# Mutating a minibinder against a DUF892 family protein

The target is a DUF892 family protein from Burkholderiaceae.

Target sequence: MGVDAIALLRTAYENLFFAAALVKRPSVIARLAGEDTNQRIKQAEAMLKDAQILAALTDADRERLQEFLRDTPAGNKSINAFEAAEIAEMTGVYQGAWRTFSLIAGHATLTTAGHAFSRNLLDLQFGPSFEHIEAAVGLARDCIQLGIEAVAPLFTVEQT

Starting binder sequence: MSEMDDETISLLVSFVVAMVSNVVDFAEDIADDDDGDDDDDEDIIDLLEEAIDDLEKIPSGKPPDDVPEELLEVIEELREAIPVFRSRSS

Folding the sequences together gives this model.
């Protein structure tokens, strides 16, 4: 299993935590969108300063960009995956998954020190023989199940 | 819950779609990296079948009009992936 597979799974968990945080605290949406908003502001400012782009814009387009900048406050600081997990009350899930990602990635890069990373539940088996694919598939299964469970109540009619 | 606005729901759905898409890409990556091992293909198939079962719990609790279209598309994408993995072992 390559580093690319672990990165995909880590990104899946980040999306899990963002979704769960949004369910638990909808006001966090501004922080999730904050970096996107700031990039849109920077793009609009750059368009108004670029002579070639400015020449291609109509007066109406220029007015729309200026109105956007006038009406759009800078976005909040973006939120990272750990903060999202804290809001979602899933820090245990975060720590367990990230520890496993580090262990699998460490084995891929430290062949001469393969036993140096044996410090979690997987270490109770005391060997390099632990099946990394089996653990990664288990994490993927858990990711989907946890994500769906976190959002499922929003789509039900009754919440008693 | 009825007070969550359309922007918030749209962003929530996009995170869920991204999460599932990353898991599908993960499954494809390990299938490509670990060729010839039928046991790994069965683990991937089990993962995808469990994902479909879990995702279908959401629509089964609501009228179809209340389910975002992007979620239904992800469920169909998962269903289409399973035969591909099964055919790799033949």
């Amino acid at each position: 299993m390559g580093v690319d597979a672990i990165a995909l799974l880590r990104t899946a968990y980040e999306n899990l935590f963002f979704a769960a945080a949004l369910v638990k605290r909808p006001s966090v949406i501004a922080r999730l969108a904050g970096e996107d908003t700031n990039q849109r502001i920077k793009q609009a400012e750059a368009m108004l300063k670029d002579a070639q782009i400015l020449a291609a814009l109509t007066d109406a387009d220029r007015e729309r960009l200026q109105e956007f900048l006038r009406d759009t406050p800078a976005g909040n600081k973006s939120i990272n995956a750990f903060e999202a997990a804290e809001i979602a009350e899933m820090t245990g899930v975060y720590q367990g998954a990230w520890r496993t990602f580090s262990l699998i990635a460490g084995h891929a890069t430290l062949t001469t020190a393969g036993h140096a990373f044996s410090r979690n539940l997987l270490d109770l088996q005391f060997g390099p023989s632990f099946e990394h694919i089996e653990a990664a598939v288990g994490l993927a299964r858990d990711c989907i199940q946890l994500g769906i469970e976190a959002v499922a109540p929003l789509f039900t009619v009754e919440q008693t | 819950m009825s007070e969550m606005d359309d922007e918030t729901i749209s962003l929530l759905v996009s995170f869920v779609v991204a999460m599932v898409s990353n898991v599908v890409d993960f499954a494809e990556d390990i299938a490509d990296d670990d060729d010839g091992d039928d046991d790994d293909d069965e683990d991937i198939i089990d993962l995808l079948e469990e994902a479909i079962d879990d995702l279908e719990k959401i629509p089964s609790g609501k009228p179809p009009d209340d389910v975002p279209e992007e979620l239904l598309e992800v469920i169909e994408e998962l269903r289409e992936a399973i035969p591909v993995f099964r055919s790799r072992s033949s």

All structures and effects described here are computed by a predictive model, not measured, and real binding may differ.

## 1. D40I/D43E

With D40I/D43E, both in binder helix 2, computed binding goes up. Position 40 rests against target I133 before and after, and isoleucine plausibly suits that nonpolar neighbor better than a charged aspartate. D43 only grazes target V137 and R141, while the longer E43 approaches target E134, a like charge. Position 40 therefore looks the likelier source of the gain, though neither mutation is tested alone. This mutant becomes the current lead.

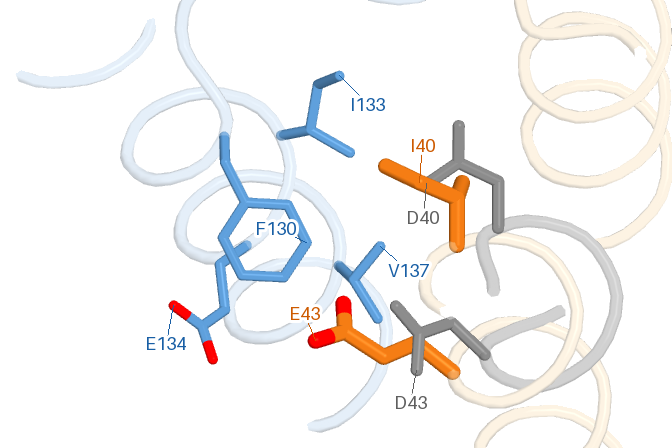
D40I/D43E beside target F130, I133, E134 and V137, with old side chains in gray, new ones in orange and target residues in blue. The close-ups each come from a single predicted structure, whose polar contacts are dashed; only those that persist from model to model count as bonds in the text.

## 2. F15D/D29N

The helix 1 pair F15D/D29N leaves predicted affinity about the same. Binder F15 lies against target F18, A19 and L32, of which aspartate keeps only A19, and binder T8 loses target L22. N29 touches target A5 just as D29 does. The contacts do not explain why trading a ring for a charge costs so little. The current lead stays.

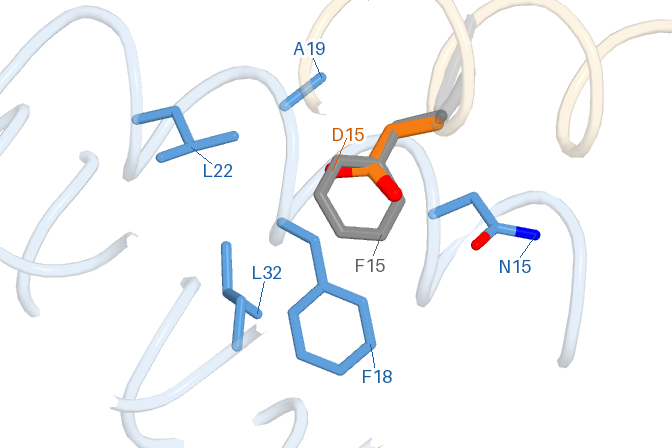
F15D with target N15, F18, A19, L22 and L32.

## 3. M1E

M1E, at the binder's N-terminus, has no appreciable predicted effect. Neither methionine nor glutamate makes steady contact with the target, which probably explains the indifference. Binder I9 picks up target F155, but the mutant is not kept.

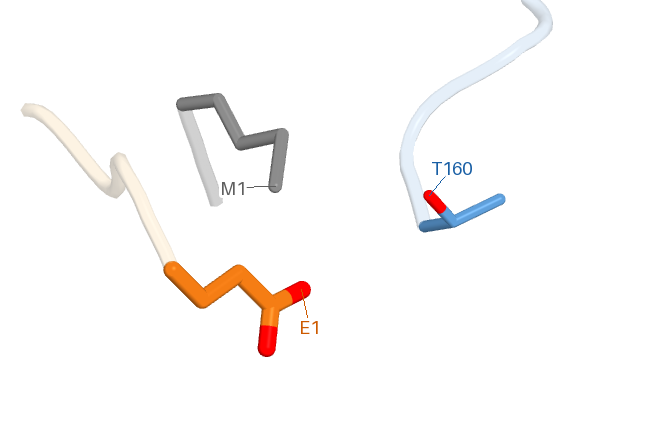
M1E and target T160, with the old binder laid onto the new pose.

## 4. L12I

L12I, in helix 1, is predicted to boost binding. Leucine sits among target A19, V23, V151 and L154, and isoleucine keeps the last three while exchanging A19 for L22. Binder F15 also reaches target L22, and binder N22 gains a hydrogen bond to target N15, although binder T8 and L11 lose target L22 and L32, respectively. The two isomers are equally large, so the benefit presumably comes from shape, with branching near the backbone fitting this hydrophobic patch better. L12I joins the current lead.

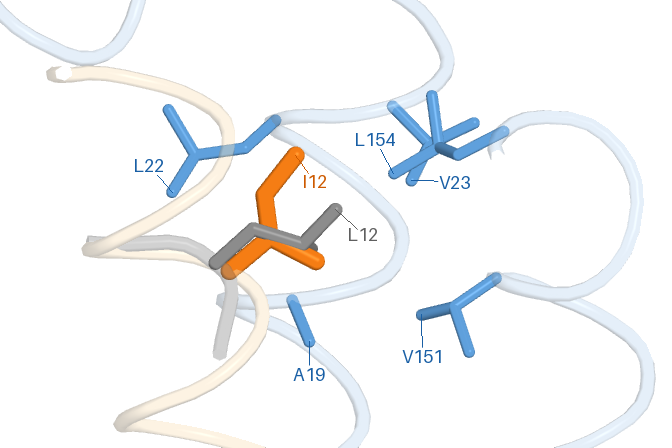
L12I among target A19, L22, V23, V151 and L154.

## 5. F26Q/A51Y

Predicted affinity is lower for F26Q/A51Y. In helix 1, binder F26 spans target M1, A5, L9, A136, V137 and A140, whereas glutamine reaches only A5 and L8. In helix 2, Y51 keeps the alanine's contact with target I144, adds R141 and hydrogen-bonds to the backbone of A140. The bond between binder N22 and target N15 disappears. Stripping the ring from a broad nonpolar surface is a likely cause, but the bulky tyrosine may contribute too. Both mutations are dropped.

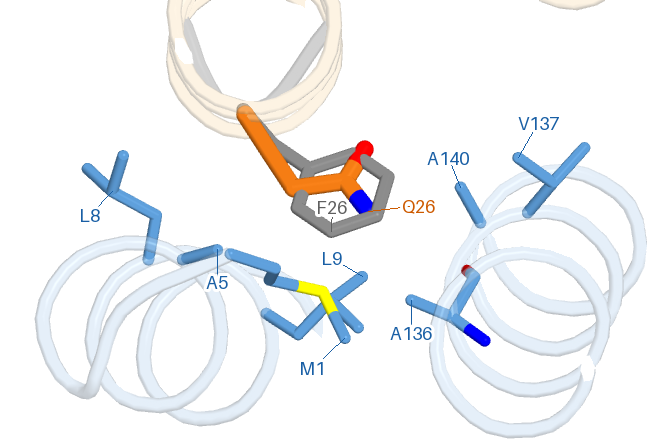
F26Q with target M1, A5, L8, L9, A136, V137 and A140.

## 6. F15I

Computed binding holds roughly steady with F15I. The isoleucine in helix 1 still meets target N15, F18 and A19 but falls short of L22 and L32, and binder N22 loses its hydrogen bond to target N15. Together with mutant 2, this suggests that the ring's long reach is dispensable here. The current lead retains F15.

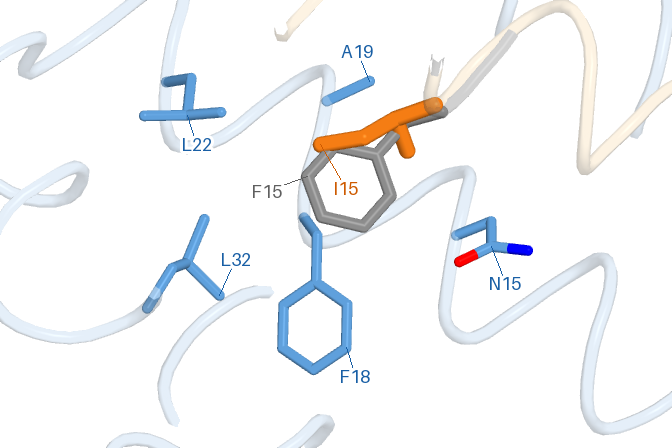
F15I beside target N15, F18, A19, L22 and L32.

## 7. V23T/L55N

For V23T/L55N the predicted effect is negative. Both positions keep their partners: binder residue 23, in helix 1, touches target A140 and I144, and residue 55, in helix 2, touches target I148. Each now presents a polar group to nonpolar side chains, probably shedding water without gaining a hydrogen bond in return. Binder M19 also loses target L16, and the bond from binder N22 to target N15 breaks. The cost cannot be divided between the mutations, and neither is kept.

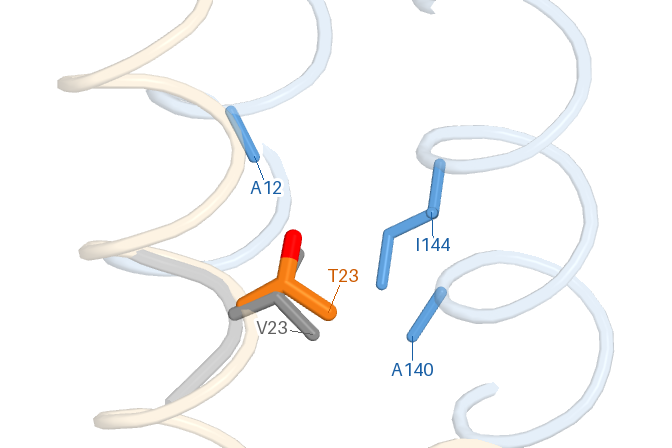
V23T with target A12, A140 and I144.

## 8. L55F/K62V

L55F/K62V makes little difference to predicted affinity. F55 takes over the leucine's contact with target I148, and V62, in the loop after helix 2, replaces lysine against target F155. Nearby, binder I58 shifts from target I148 to A152. Set beside mutant 7, this hints that position 55 accepts extra bulk if it stays hydrophobic. The current lead is unchanged.

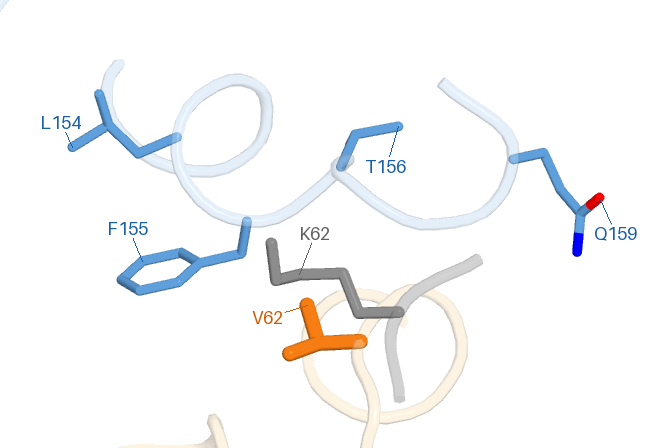
K62V near target L154, F155, T156 and Q159.

## 9. F26Q/D46Y

Computed binding goes down with F26Q/D46Y. Binder Q26 holds target A5 and L9 but gives up M1, A136, V137 and A140, and binder N22 again loses its bond to target N15. In helix 2, Y46 leans on target R141, which D46 hardly reaches. F26Q has now fared poorly with two different partners, strengthening the inference that this site needs a large hydrophobic side chain. The mutant is set aside.

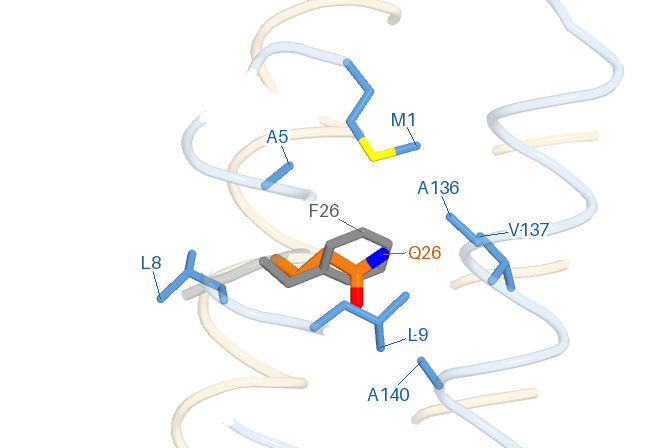
F26Q against target M1, A5, L8, L9, A136, V137 and A140.

## 10. L47E/D66K

L47E/D66K is predicted to diminish binding. Binder L47, in helix 2, contacts target A140 and R141. Glutamate forms a salt bridge with R141 but lets go of A140, while binder M19 loses target L16 and G147. Loop position 66 has no steady target contact in either form, so suspicion falls mainly on L47E: a new ion pair may not repay the loss of nonpolar packing. Neither mutation is carried forward.

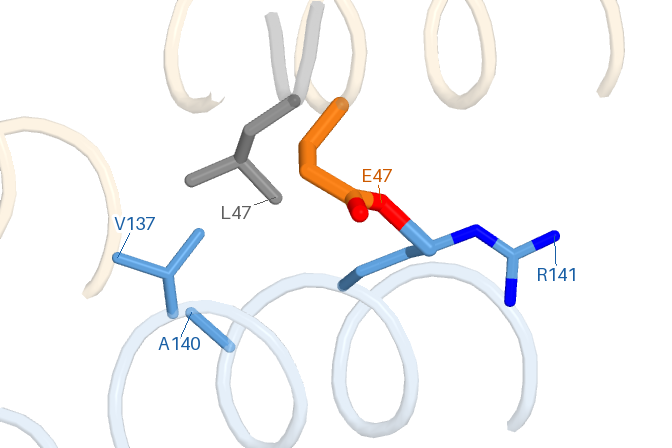
L47E with target V137, A140 and R141.

## 11. M4Y/I30L

The predicted effect of M4Y/I30L is essentially neutral. In the binder's N-terminal loop, Y4 keeps the methionine's contacts with target P26 and L154, and adds both packing and a hydrogen bond to the backbone at target V23. L30, in helix 1, touches target M1 and I133 as isoleucine does. Binder K62 also gains a salt bridge with target E158, yet these additions bring no clear advantage, and the current lead stands.

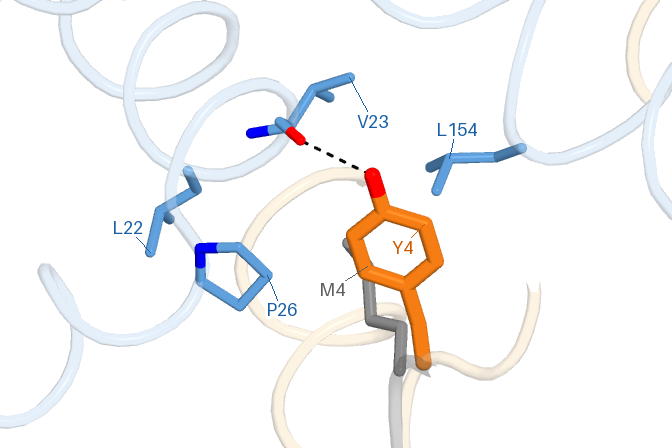
M4Y beside target L22, V23, P26 and L154.

## 12. M1S/M4H

With M1S/M4H, predicted affinity is much higher. Binder residue 1 still has no steady target contact. H4 keeps target P26 and L154, adds V23, and hydrogen-bonds to the backbones of both L22 and V23, near the end of a target helix.

Carbonyls at a helix end often lack partners, and the compact imidazole may serve them better than tyrosine, which bonds only to V23. This points to H4, although M1S is not tested separately. Binder I30 and I58 lose target I133 and I148, respectively, but the mutant takes over as the current lead.

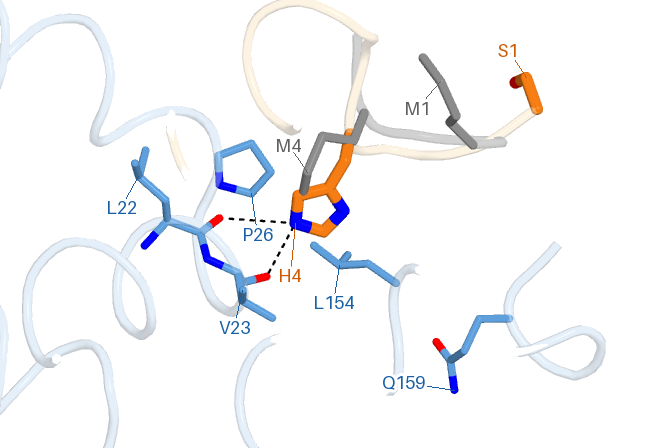
M1S/M4H with target L22, V23, P26, L154 and Q159.

## 13. S10D/E50K

S10D/E50K lowers computed binding. Binder E50, in helix 2, forms a salt bridge with target R141, and lysine puts a positive charge beside that arginine instead. Position 10, in helix 1, stays clear of the target. Turning attraction into repulsion is the simplest explanation, and new packing by binder V23, I30 and L47 does not make up the difference. The mutant is discarded.

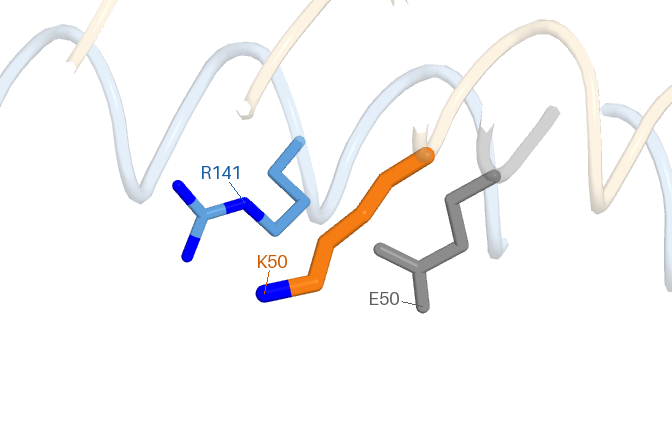
E50K next to target R141.

## 14. D34Y/I44L

Predicted affinity barely moves with D34Y/I44L. In helix 1, D34 only brushes target I133, whereas tyrosine lies against target M1, P128 and I133 and hydrogen-bonds to the M1 backbone. In helix 2, I44 has no steady contact and L44 just grazes target V137. Contacts with a probably mobile target terminus may be worth little. The current lead remains.

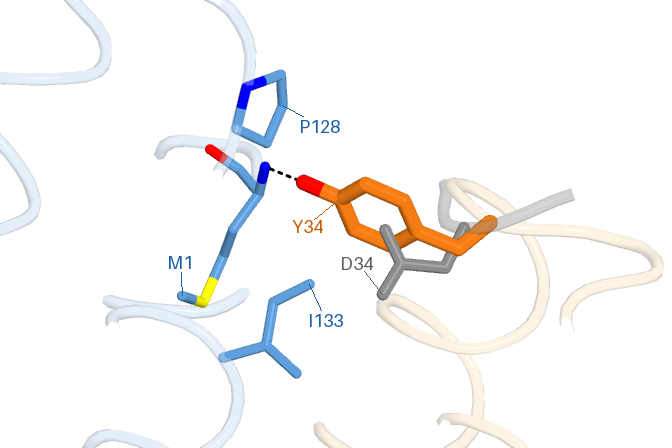
D34Y with target M1, P128 and I133.

## 15. D33M/L71D

Computed binding goes down sharply with D33M/L71D. At the end of helix 1, M33 settles against target M1, which D33 scarcely touches. In helix 3, L71 packs against target F155, but aspartate makes no steady target contact. Binder P68 loses F155 as well, and binder D29 loses target A5. A charge at position 71 plausibly disrupts the hydrophobic cluster around F155, though D33M cannot be cleared. Both are rejected.

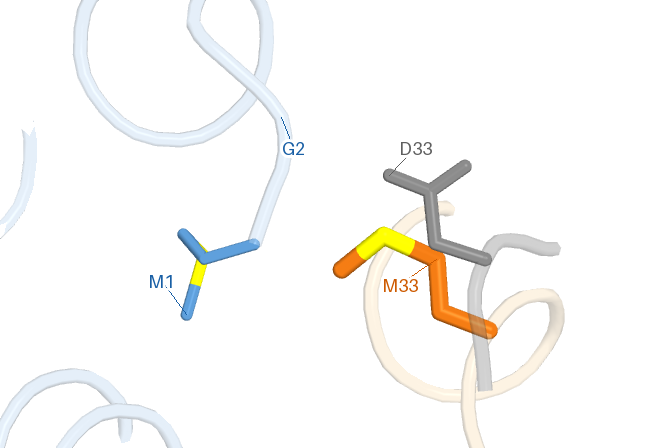
D33M beside target M1 and G2.

## 16. E7P/N22Q

E7P/N22Q, both in helix 1, leaves computed binding about level. Proline gives up the contact of binder E7 with target I29. Q22 stays against target T11 and A12 but lacks the asparagine's hydrogen bond to target N15. As in mutant 6, that bond seems expendable, so its loss is a weak explanation for the declines in mutants 5, 7 and 9. The current lead is retained.

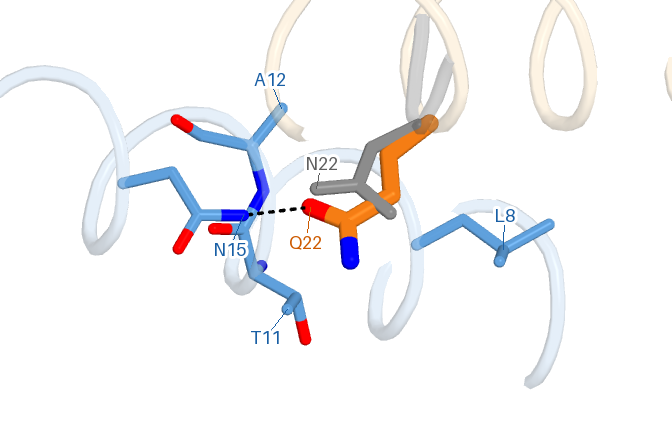
N22Q with target L8, T11, A12 and N15.

## 17. I12V/F15V

The predicted effect of I12V/F15V is negative. In helix 1, V12 keeps target L22, V23, V151 and L154 with a smaller side chain, while V15 holds N15 and A19 but loses F18, L22 and L32. Binder H4 also loses its bond to the target L22 backbone, and binder L71 leaves target F155. Since position 15 tolerates other replacements, the cost may come from looser filling at position 12 or from shrinking both neighbors together. The mutant is not adopted.

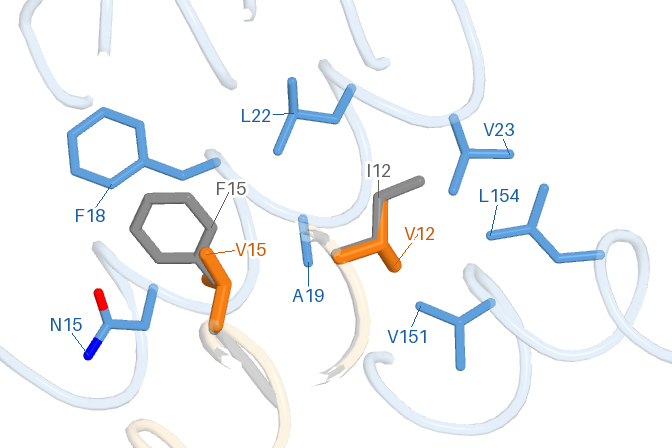
I12V/F15V among target N15, F18, A19, L22, V23, V151 and L154.

## 18. E3S/V13L

Predicted affinity is lower with E3S/V13L. Binder loop residue 3 only skims target P26 in either form. In helix 1, L13 presses on target F155, which valine hardly reaches, but binder L71 loses F155 and binder H4 loses its bond to the target L22 backbone. The larger side chain may displace more useful interactions, though its effect is not isolated. Neither mutation is kept.

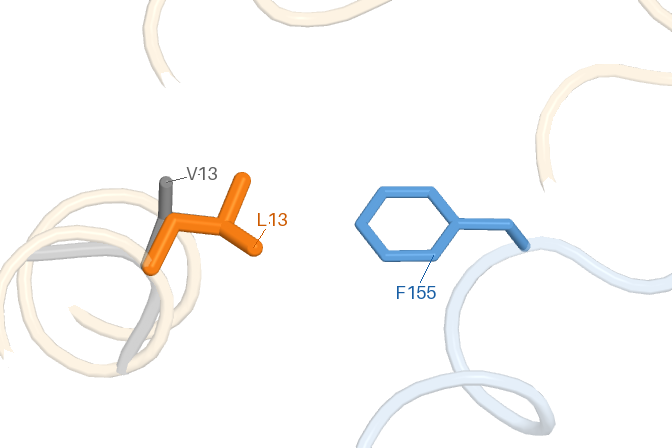
V13L next to target F155.

## What the predictions favor

The best design comes from mutant 12 and carries M1S/M4H/L12I/D40I/D43E. Its predicted binding is far better than that of the starting binder, and its interface is modelled with confidence.

Final binder sequence: SSEHDDETISLIVSFVVAMVSNVVDFAEDIADDDDGDDDIDEEIIDLLEEAIDDLEKIPSGKPPDDVPEELLEVIEELREAIPVFRSRSS

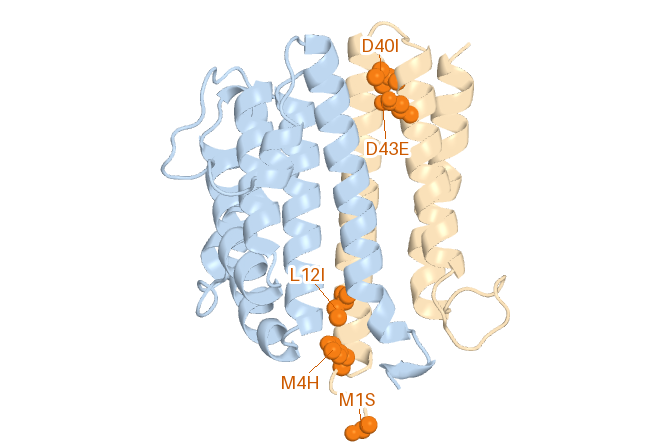
The final complex, with the target in pale blue, the binder in pale orange and side chains that differ from the start as orange spheres.

The predictions favor a largely hydrophobic face on binder helix 1: isoleucine at 12 against target L22, V23, V151 and L154, and phenylalanine at 26 over target A5, L9, A136 and A140. Binder M19 and V23 lie between them at target I144, though M19 is never varied. Nonpolar residues also appear preferred at binder positions 40, 47, 55 and 71, facing target I133, the stem of R141, I148 and F155, respectively.

The favored polar residues are histidine at binder position 4, bonding to the backbone of target L22 and V23, and glutamate at 50, paired with target R141. Binder positions 15 and 22 seem more forgiving.

The changes to avoid, all inferred from paired mutations, are polar or charged residues at binder positions 23, 26, 47, 55 and 71, a positive charge at 50, extra bulk at 13, and shrinking 12 and 15 together. Added contacts alone do not reliably raise predicted affinity, especially when they come at the expense of existing ones.